Client: The target is a type II toxin-antitoxin system VapC family toxin from the TACK group: MRLVLDTSFLLELRKGKYSDLLREESVDVGDVGISILSLYELLVGAYYLREKGDYSELLWLDSLLRWVSIYPLDEEGIRLAAQLKANSMRRGDVYPDMDLLIATSVRPSKILTCDEDHERMRDELREHGIEVVMCGKGHRGKRDA

The starting design is a 63-residue minibinder: MKDFDATIEEVVEILELMNKINEKYKDNPEKYFEAKGLVDEAADEGTAKAVKELIEKLKEMLQ

This is the structural model for those sequences.
């Protein structure tokens, strides 16, 4: 089962939080990855800081990418995301594009996320083989440094 | 897809050590670039031994 680390989870992991959740859900490192869209979101922040002489986020991200996979967008995932988007529009409870495309990038899968928008999608994503695993109660960052 | 022998716990530990090195040496960014070079060398070699040695080297940089 492939594990997808959402942008929101990666931001908390970089702060030293929720490594226990990653260990609990862990599989072989070869089955852990991020969406190419999460890479884009993290690079925006990392390059912004680099322009101010702060390389810490860029080097952290580059180190992560030595170990985990980058999942591309594909037609199957885009078609599913579009169907779920259209359904949400008809309900008047519109799903954000980035969260939706990240969640549908790989299936069957688990997505580790701290974003409540993914929680809103949970039941529909589960119907398509995508399990949402939320940051939260009973899970914490690593112990004190 | 990365092809090497590391556990997710080791990957998490490496990332945490990188954060601590950056914090300790924020006035000496050459040290953080040195740490990144060690990560790259271990990942290029890709063996379980290289990963364990990397963790030891990063811990030594924090002493």
């Amino acid at each position: 089962m492939r594990l997808v680390l959402d942008t929101s989870f990666l931001l908390e992991l970089r702060k030293g939080k929720y490594s226990d959740l990653l260990r609990e859900e862990s599989v072989d490192v070869g089955d852990v990855g991020i969406s190419i869209l999460s890479l884009y979101e993290l690079l925006v922040g990392a390059y912004y800081l680099r322009e101010k002489g702060d390389y810490s986020e860029l080097l952290w991200l580059d180190s992560l990418l030595r170990w985990v996979s980058i999942y591309p967008l594909d037609e199957e995932g885009i078609r599913l995301a579009a169907q779920l988007k259209a359904n949400s529009m008809r309900r008047g409870d519109v799903y954000p594009d980035m969260d939706l495309l990240i969640a549908t990038s790989v299936r069957p899968s688990k997505i580790l996320t701290c974003d409540e928008d993914h929680e809103r999608m949970r039941d529909e994503l589960r119907e398509h083989g995508i399990e949402v695993v939320m940051c939260g109660k009973g899970h914490r960052g690593k112990r004190d440094a | 897809m990365k092809d090497f022998d590391a556990t997710i716990e080791e990957v998490v530990e490496i990332l945490e050590l990188m954060n601590k090195i950056n914090e300790k040496y924020k006035d000496n960014p050459e040290k953080y670039f040195e740490a990144k070079g060690l990560v790259d060398e271990a990942a290029d070699e890709g063996t379980a031994k290289a990963v364990k040695e990397l963790i030891e080297k990063l811990k030594e940089m924090l002493q």

Where do they meet?

Consultant: Mostly along the target's helices, at Trp60, Trp67 and nearby leucines, with Arg14, Arg23 and Arg66 supplying charge. The binder presents its opening loop, its first two helices and a little of its third. All structures and binding effects here are computed from modelled interfaces, not measured.

Client: Take the best design so far as the baseline. What's the binding outcome of isoleucine 14 to tyrosine, in the binder's first helix?

Consultant: A predicted reduction. Ile14 rests against the target's Trp67. Tyrosine keeps that contact and hydrogen-bonds to the target's Ser63, but the binder's Ile8, Leu15 and Phe33 each lose packing. The larger ring may disturb the fit.

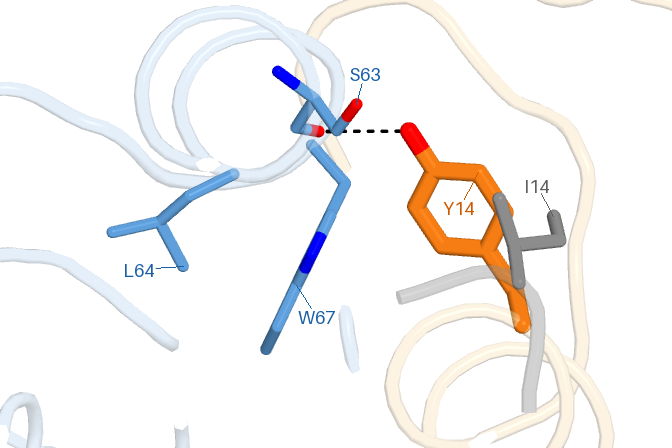
Isoleucine 14 to tyrosine near the target's Ser63, Leu64 and Trp67, with the old side chain gray, the new orange and target residues blue. In every panel, a dashed line is a polar contact in that particular model; the discussion ignores those that don't recur across predictions.

Client: Is it correct to say that glutamate 9 to lysine, in the same helix, outperforms the baseline?

Consultant: Yes, it is predicted to, and becomes the baseline. Glu9 lies against the target's Arg23, which lysine only grazes. Meanwhile the binder's Asn19 gains hydrogen bonds to the target's Leu13 backbone and Arg14. Any benefit may be indirect, since charge alone would favor glutamate.

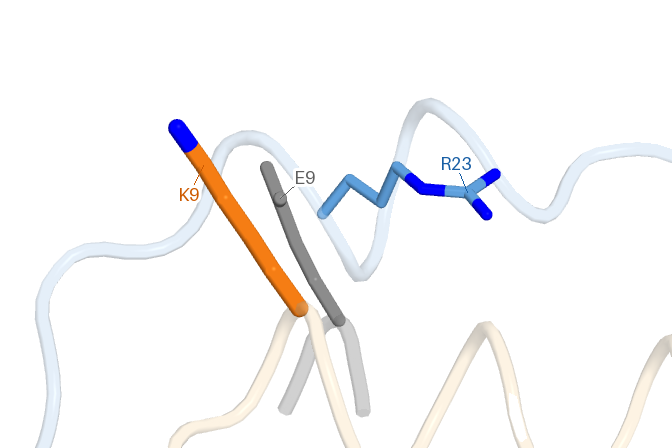
Glutamate 9 to lysine beside the target's Arg23.

Client: Is the design with phenylalanine 4 to tyrosine going to bind worse?

Consultant: Yes, far worse in the prediction. This loop residue touches the target's Val29 and Trp67. Tyrosine adds a hydrogen bond to Trp67's backbone but leaves Val29, and the binder's Lys2 loses its bond to the target's Leu65 backbone. Accommodating the hydroxyl may displace the loop.

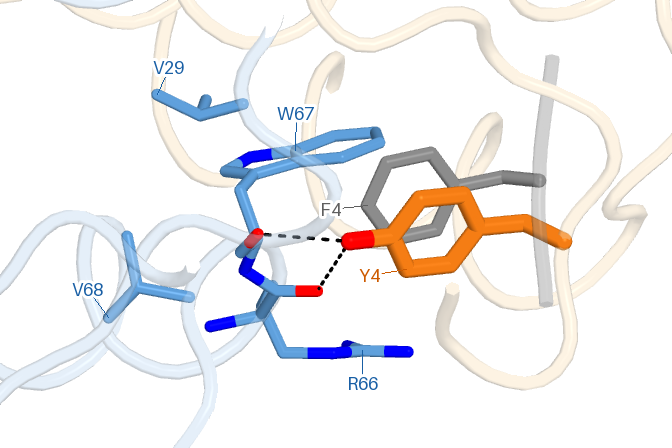
Phenylalanine 4 to tyrosine among the target's Val29, Arg66, Trp67 and Val68.

Client: Is lysine 2 to leucine, in that loop, harmful or helpful?

Consultant: Very harmful, the predictions suggest. Lys2 bonds to the target's Leu65 backbone and lies along Arg66, Trp67 and Val68. With leucine, the binder cannot be placed reliably, so the cause is uncertain.

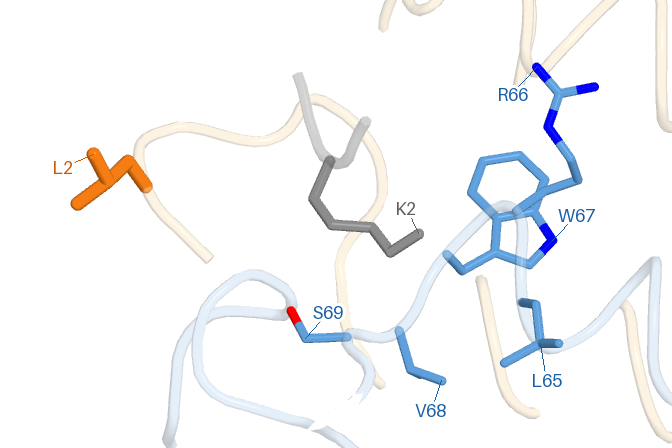
Lysine 2 to leucine, overlaid on the earlier pose, near the target's Leu65, Arg66, Trp67 and Val68.

Client: What's the outcome of lysine 9 to arginine?

Consultant: A large predicted reduction. Lysine's faint contact with the target's Arg23 disappears, and the binder's Lys2 and Ile8 lose packing. The charge is unchanged, so arginine's bulkier tip may be responsible.

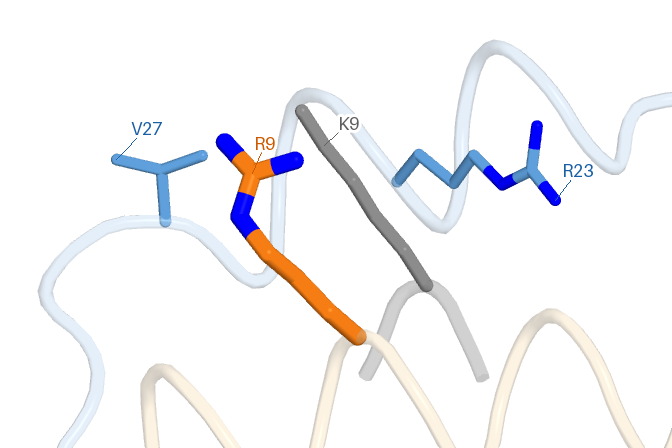
Lysine 9 to arginine near the target's Arg23 and Val27.

Client: Does asparagine 22 to leucine, in the first helix, outperform the baseline?

Consultant: It does in the prediction, and is carried forward. Asparagine only brushes the target's Arg14 and Ser56, whereas leucine settles against Ser56 and Trp60. A hydrophobic side chain probably covers that tryptophan ring better than a polar amide.

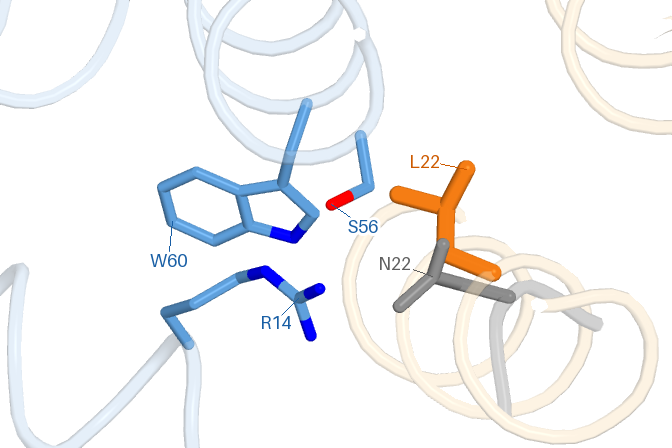
Asparagine 22 to leucine near the target's Arg14, Ser56 and Trp60.

Client: Will lysine 36 to leucine, in the second helix, bind worse?

Consultant: Yes, it is expected to be much worse. Lysine stretches across the target's Leu59, Asp62 and Ser63, while leucine reaches only Ser63. That surface seems to suit a long chain, with a positive tip near the aspartate.

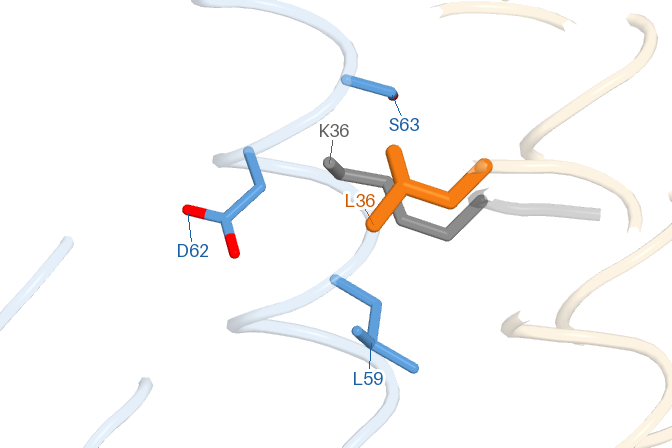
Lysine 36 to leucine against the target's Leu59, Asp62 and Ser63.

Client: Is glutamate 16 to lysine, in the first helix, harmful or helpful?

Consultant: Harmful, by prediction. Glutamate hydrogen-bonds to the target's Ser19 and forms a salt bridge with Arg23. Lysine loses both and puts positive charge near that arginine, which a new contact with the target's Asp144 apparently cannot offset.

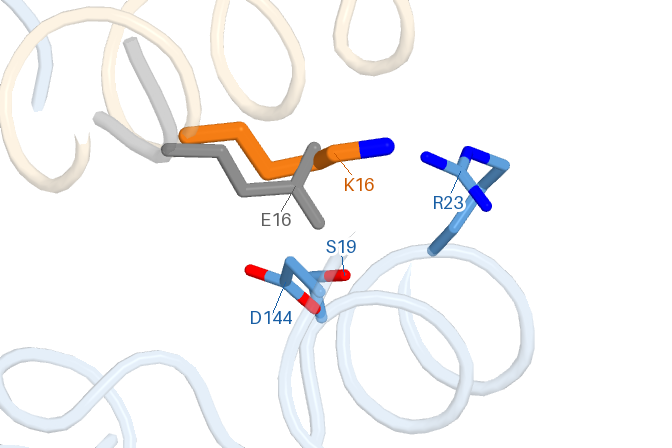
Glutamate 16 to lysine near the target's Ser19, Arg23 and Asp144.

Client: What comes of valine 11 to isoleucine, in the same helix?

Consultant: A large predicted drop. Valine touches the target's Val29 and Trp67. Isoleucine keeps only Trp67, and the binder's Leu15 loses the target's Trp60. There seems to be little room for an extra carbon.

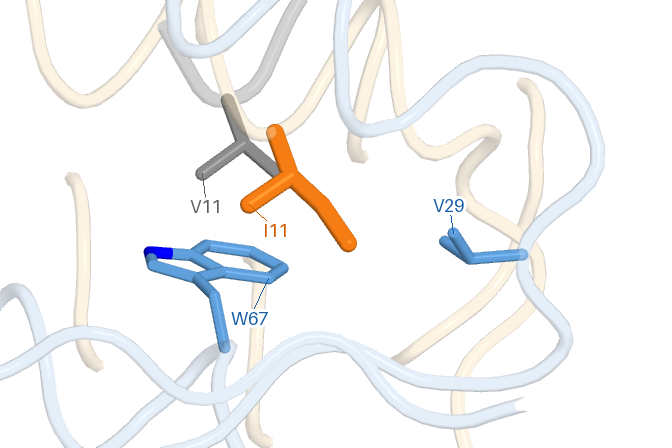
Valine 11 to isoleucine near the target's Val29 and Trp67.

Client: Is it correct that valine 12 to isoleucine, next door, outperforms the baseline?

Consultant: No, it is predicted to underperform. Both side chains contact the target's Leu22 and Arg23, but the binder's Ile8 shifts from the target's Leu22 and Val29 to Ser26. Added bulk may nudge the helix.

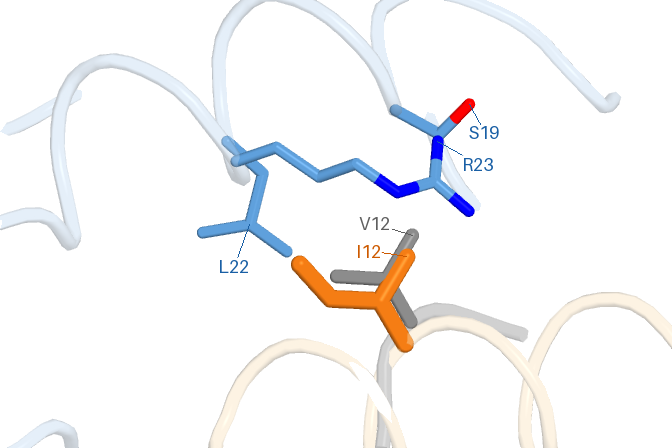
Valine 12 to isoleucine near the target's Ser19, Leu22 and Arg23.

Client: Is lysine 9 to isoleucine going to bind worse?

Consultant: No, about equally in the prediction, so lysine stays. In this baseline Lys9 leans on the target's Arg23, which isoleucine just skims. Positive charge here appears dispensable.

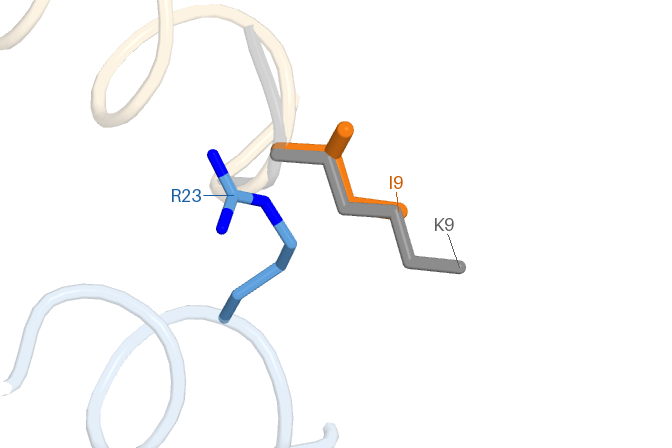
Lysine 9 to isoleucine beside the target's Arg23.

Client: Is glutamate 23 to arginine, in the first helix, harmful or helpful?

Consultant: Neither, as modelled, and glutamate stays. Its salt bridge with the target's Arg14 vanishes, and arginine finds no lasting partner. That bridge seems to add little, perhaps because water competes for the charges.

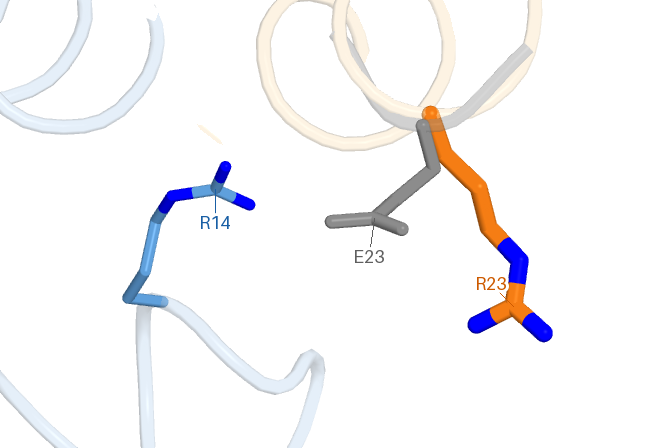
Glutamate 23 to arginine near the target's Arg14.

Client: What's the outcome of alanine 42 to methionine, in the second helix?

Consultant: A predicted reduction. Alanine hardly reaches the target's Trp67. Methionine meets it fully, but the binder's Val39, Ala43 and Val51 all lose it. One long side chain seems to crowd out its neighbors.

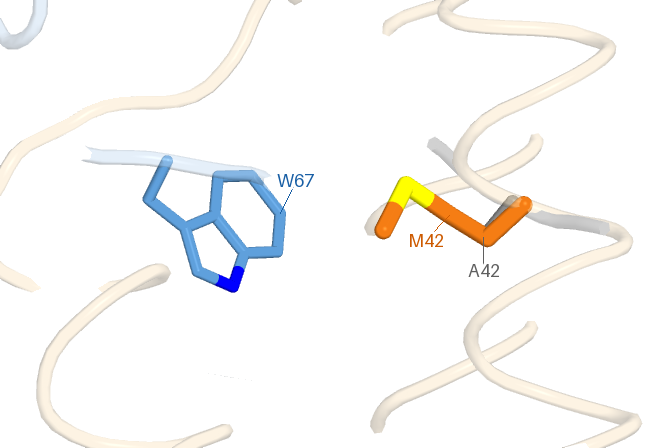
Alanine 42 to methionine beside the target's Trp67.

Client: Does tyrosine 32 to glutamine, in that helix, outperform the baseline?

Consultant: Yes, it is computed to, and becomes the baseline. Tyrosine rests on the target's Ser56 and Leu59, while glutamine only brushes them and Tyr55. The binder's Leu22 now reaches the target's Leu59, and Met1 reaches Trp67, though Ile8 and Lys9 lose some contacts. Removing the ring may let the binder seat better.

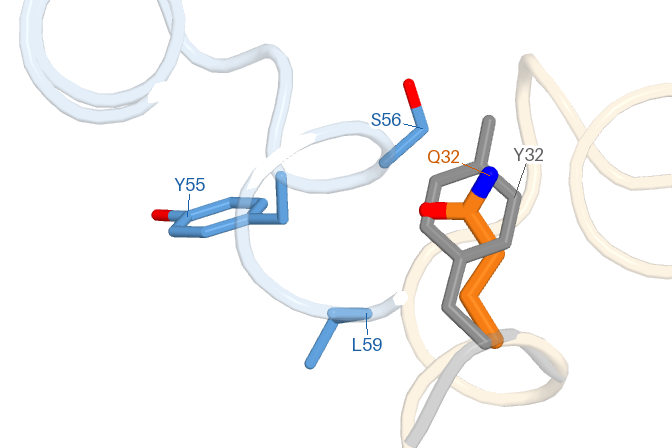
Tyrosine 32 to glutamine near the target's Tyr55, Ser56 and Leu59.

Client: Will lysine 20 to glutamate, in the first helix, bind worse?

Consultant: No, predicted binding is similar, and lysine stays. Neither residue keeps contact with the target, which probably explains why reversing the charge matters little.

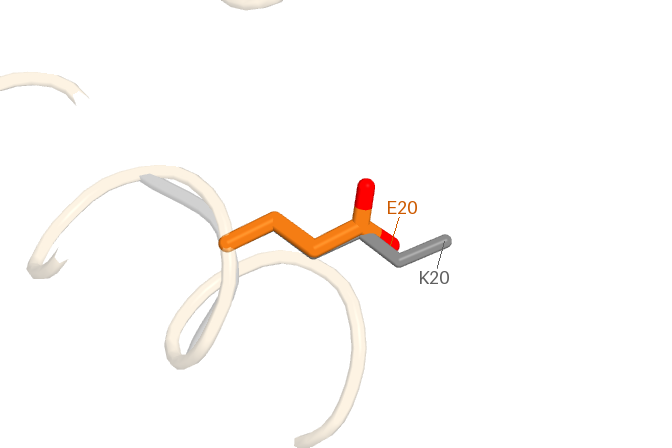
Lysine 20 to glutamate, with no target residue close enough to draw.

Client: Is leucine 62 to alanine, in the third helix, harmful or helpful?

Consultant: Neither, by prediction, so leucine stays. Both sit clear of the target. Elsewhere, the binder's Gln32 gains a hydrogen bond to the target's Ser56, and Met1 loses the target's Trp67.

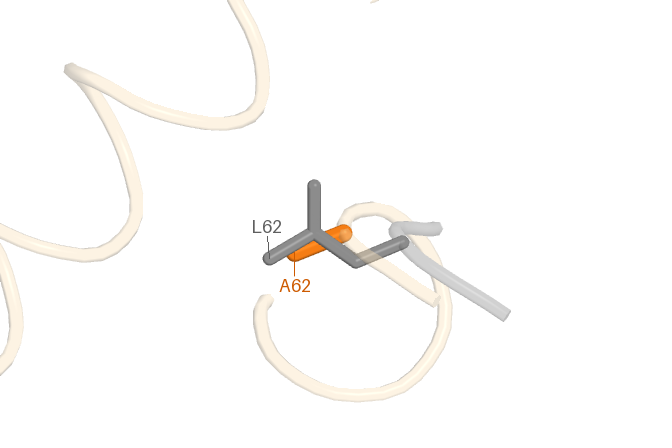
Leucine 62 to alanine, with no target residue within drawing range.

Client: What's the outcome of lysine 2 to glutamate?

Consultant: No meaningful predicted shift, and lysine stays. Glutamate gives up hydrogen bonds to the target's Leu65 and Trp67 backbone, and contact with Val68. The binder's Phe4 moves from the target's Trp67 to Val29. Those lost lysine contacts therefore cannot alone explain the leucine result.

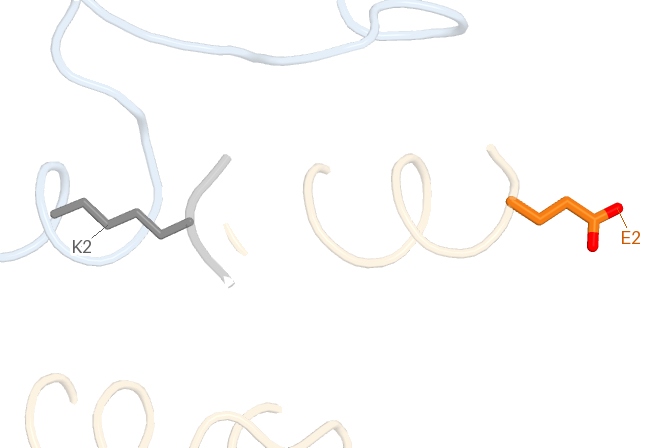
Lysine 2 to glutamate, with the old binder overlaid on the new pose and no target residue near enough to draw.

Client: Which design is best overall?

Consultant: The one combining glutamate 9 to lysine, asparagine 22 to leucine and tyrosine 32 to glutamine: MKDFDATIKEVVEILELMNKILEKYKDNPEKQFEAKGLVDEAADEGTAKAVKELIEKLKEMLQ

It is predicted to bind far better than the start, with a confidently modelled interface.

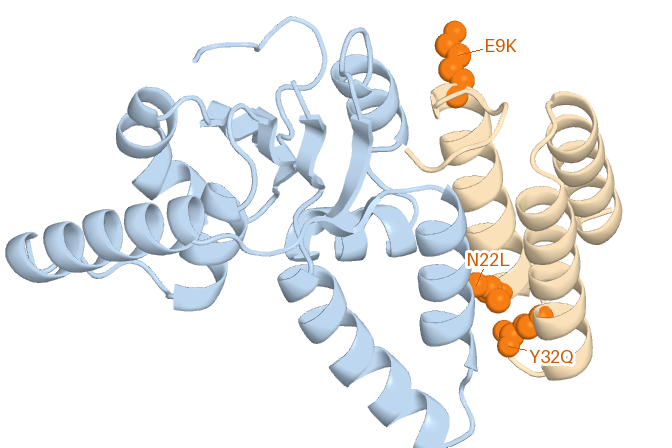
The final complex, target pale blue and binder pale orange, with side chains that differ from the start as orange spheres.

Client: What does this target want from a binder?

Consultant: The predictions favor snug hydrophobic cover for its tryptophans. The binder's Phe4, Ala6, Val11, Ile14, Val39, Ala43 and Val51 surround the target's Trp67, while Leu15 and Leu22 cover its Trp60.

Around that core, they favor glutamate at binder position 16 for the target's Arg23, a long lysine at 36 beside its Asp62, and glutamine over tyrosine at 32. The binder's Asn19 bonds to the target's Arg14, and Asp40 and Asp44 pair with its Arg66, though none of these is tested by mutation. Binder positions 20, 23 and 62 look tolerant.

They disfavor extra bulk at binder positions 4, 11, 12, 14 and 42, leucine at 2 or 36, arginine at 9 and lysine at 16. Here a new contact tends not to pay when it costs neighboring residues their fit.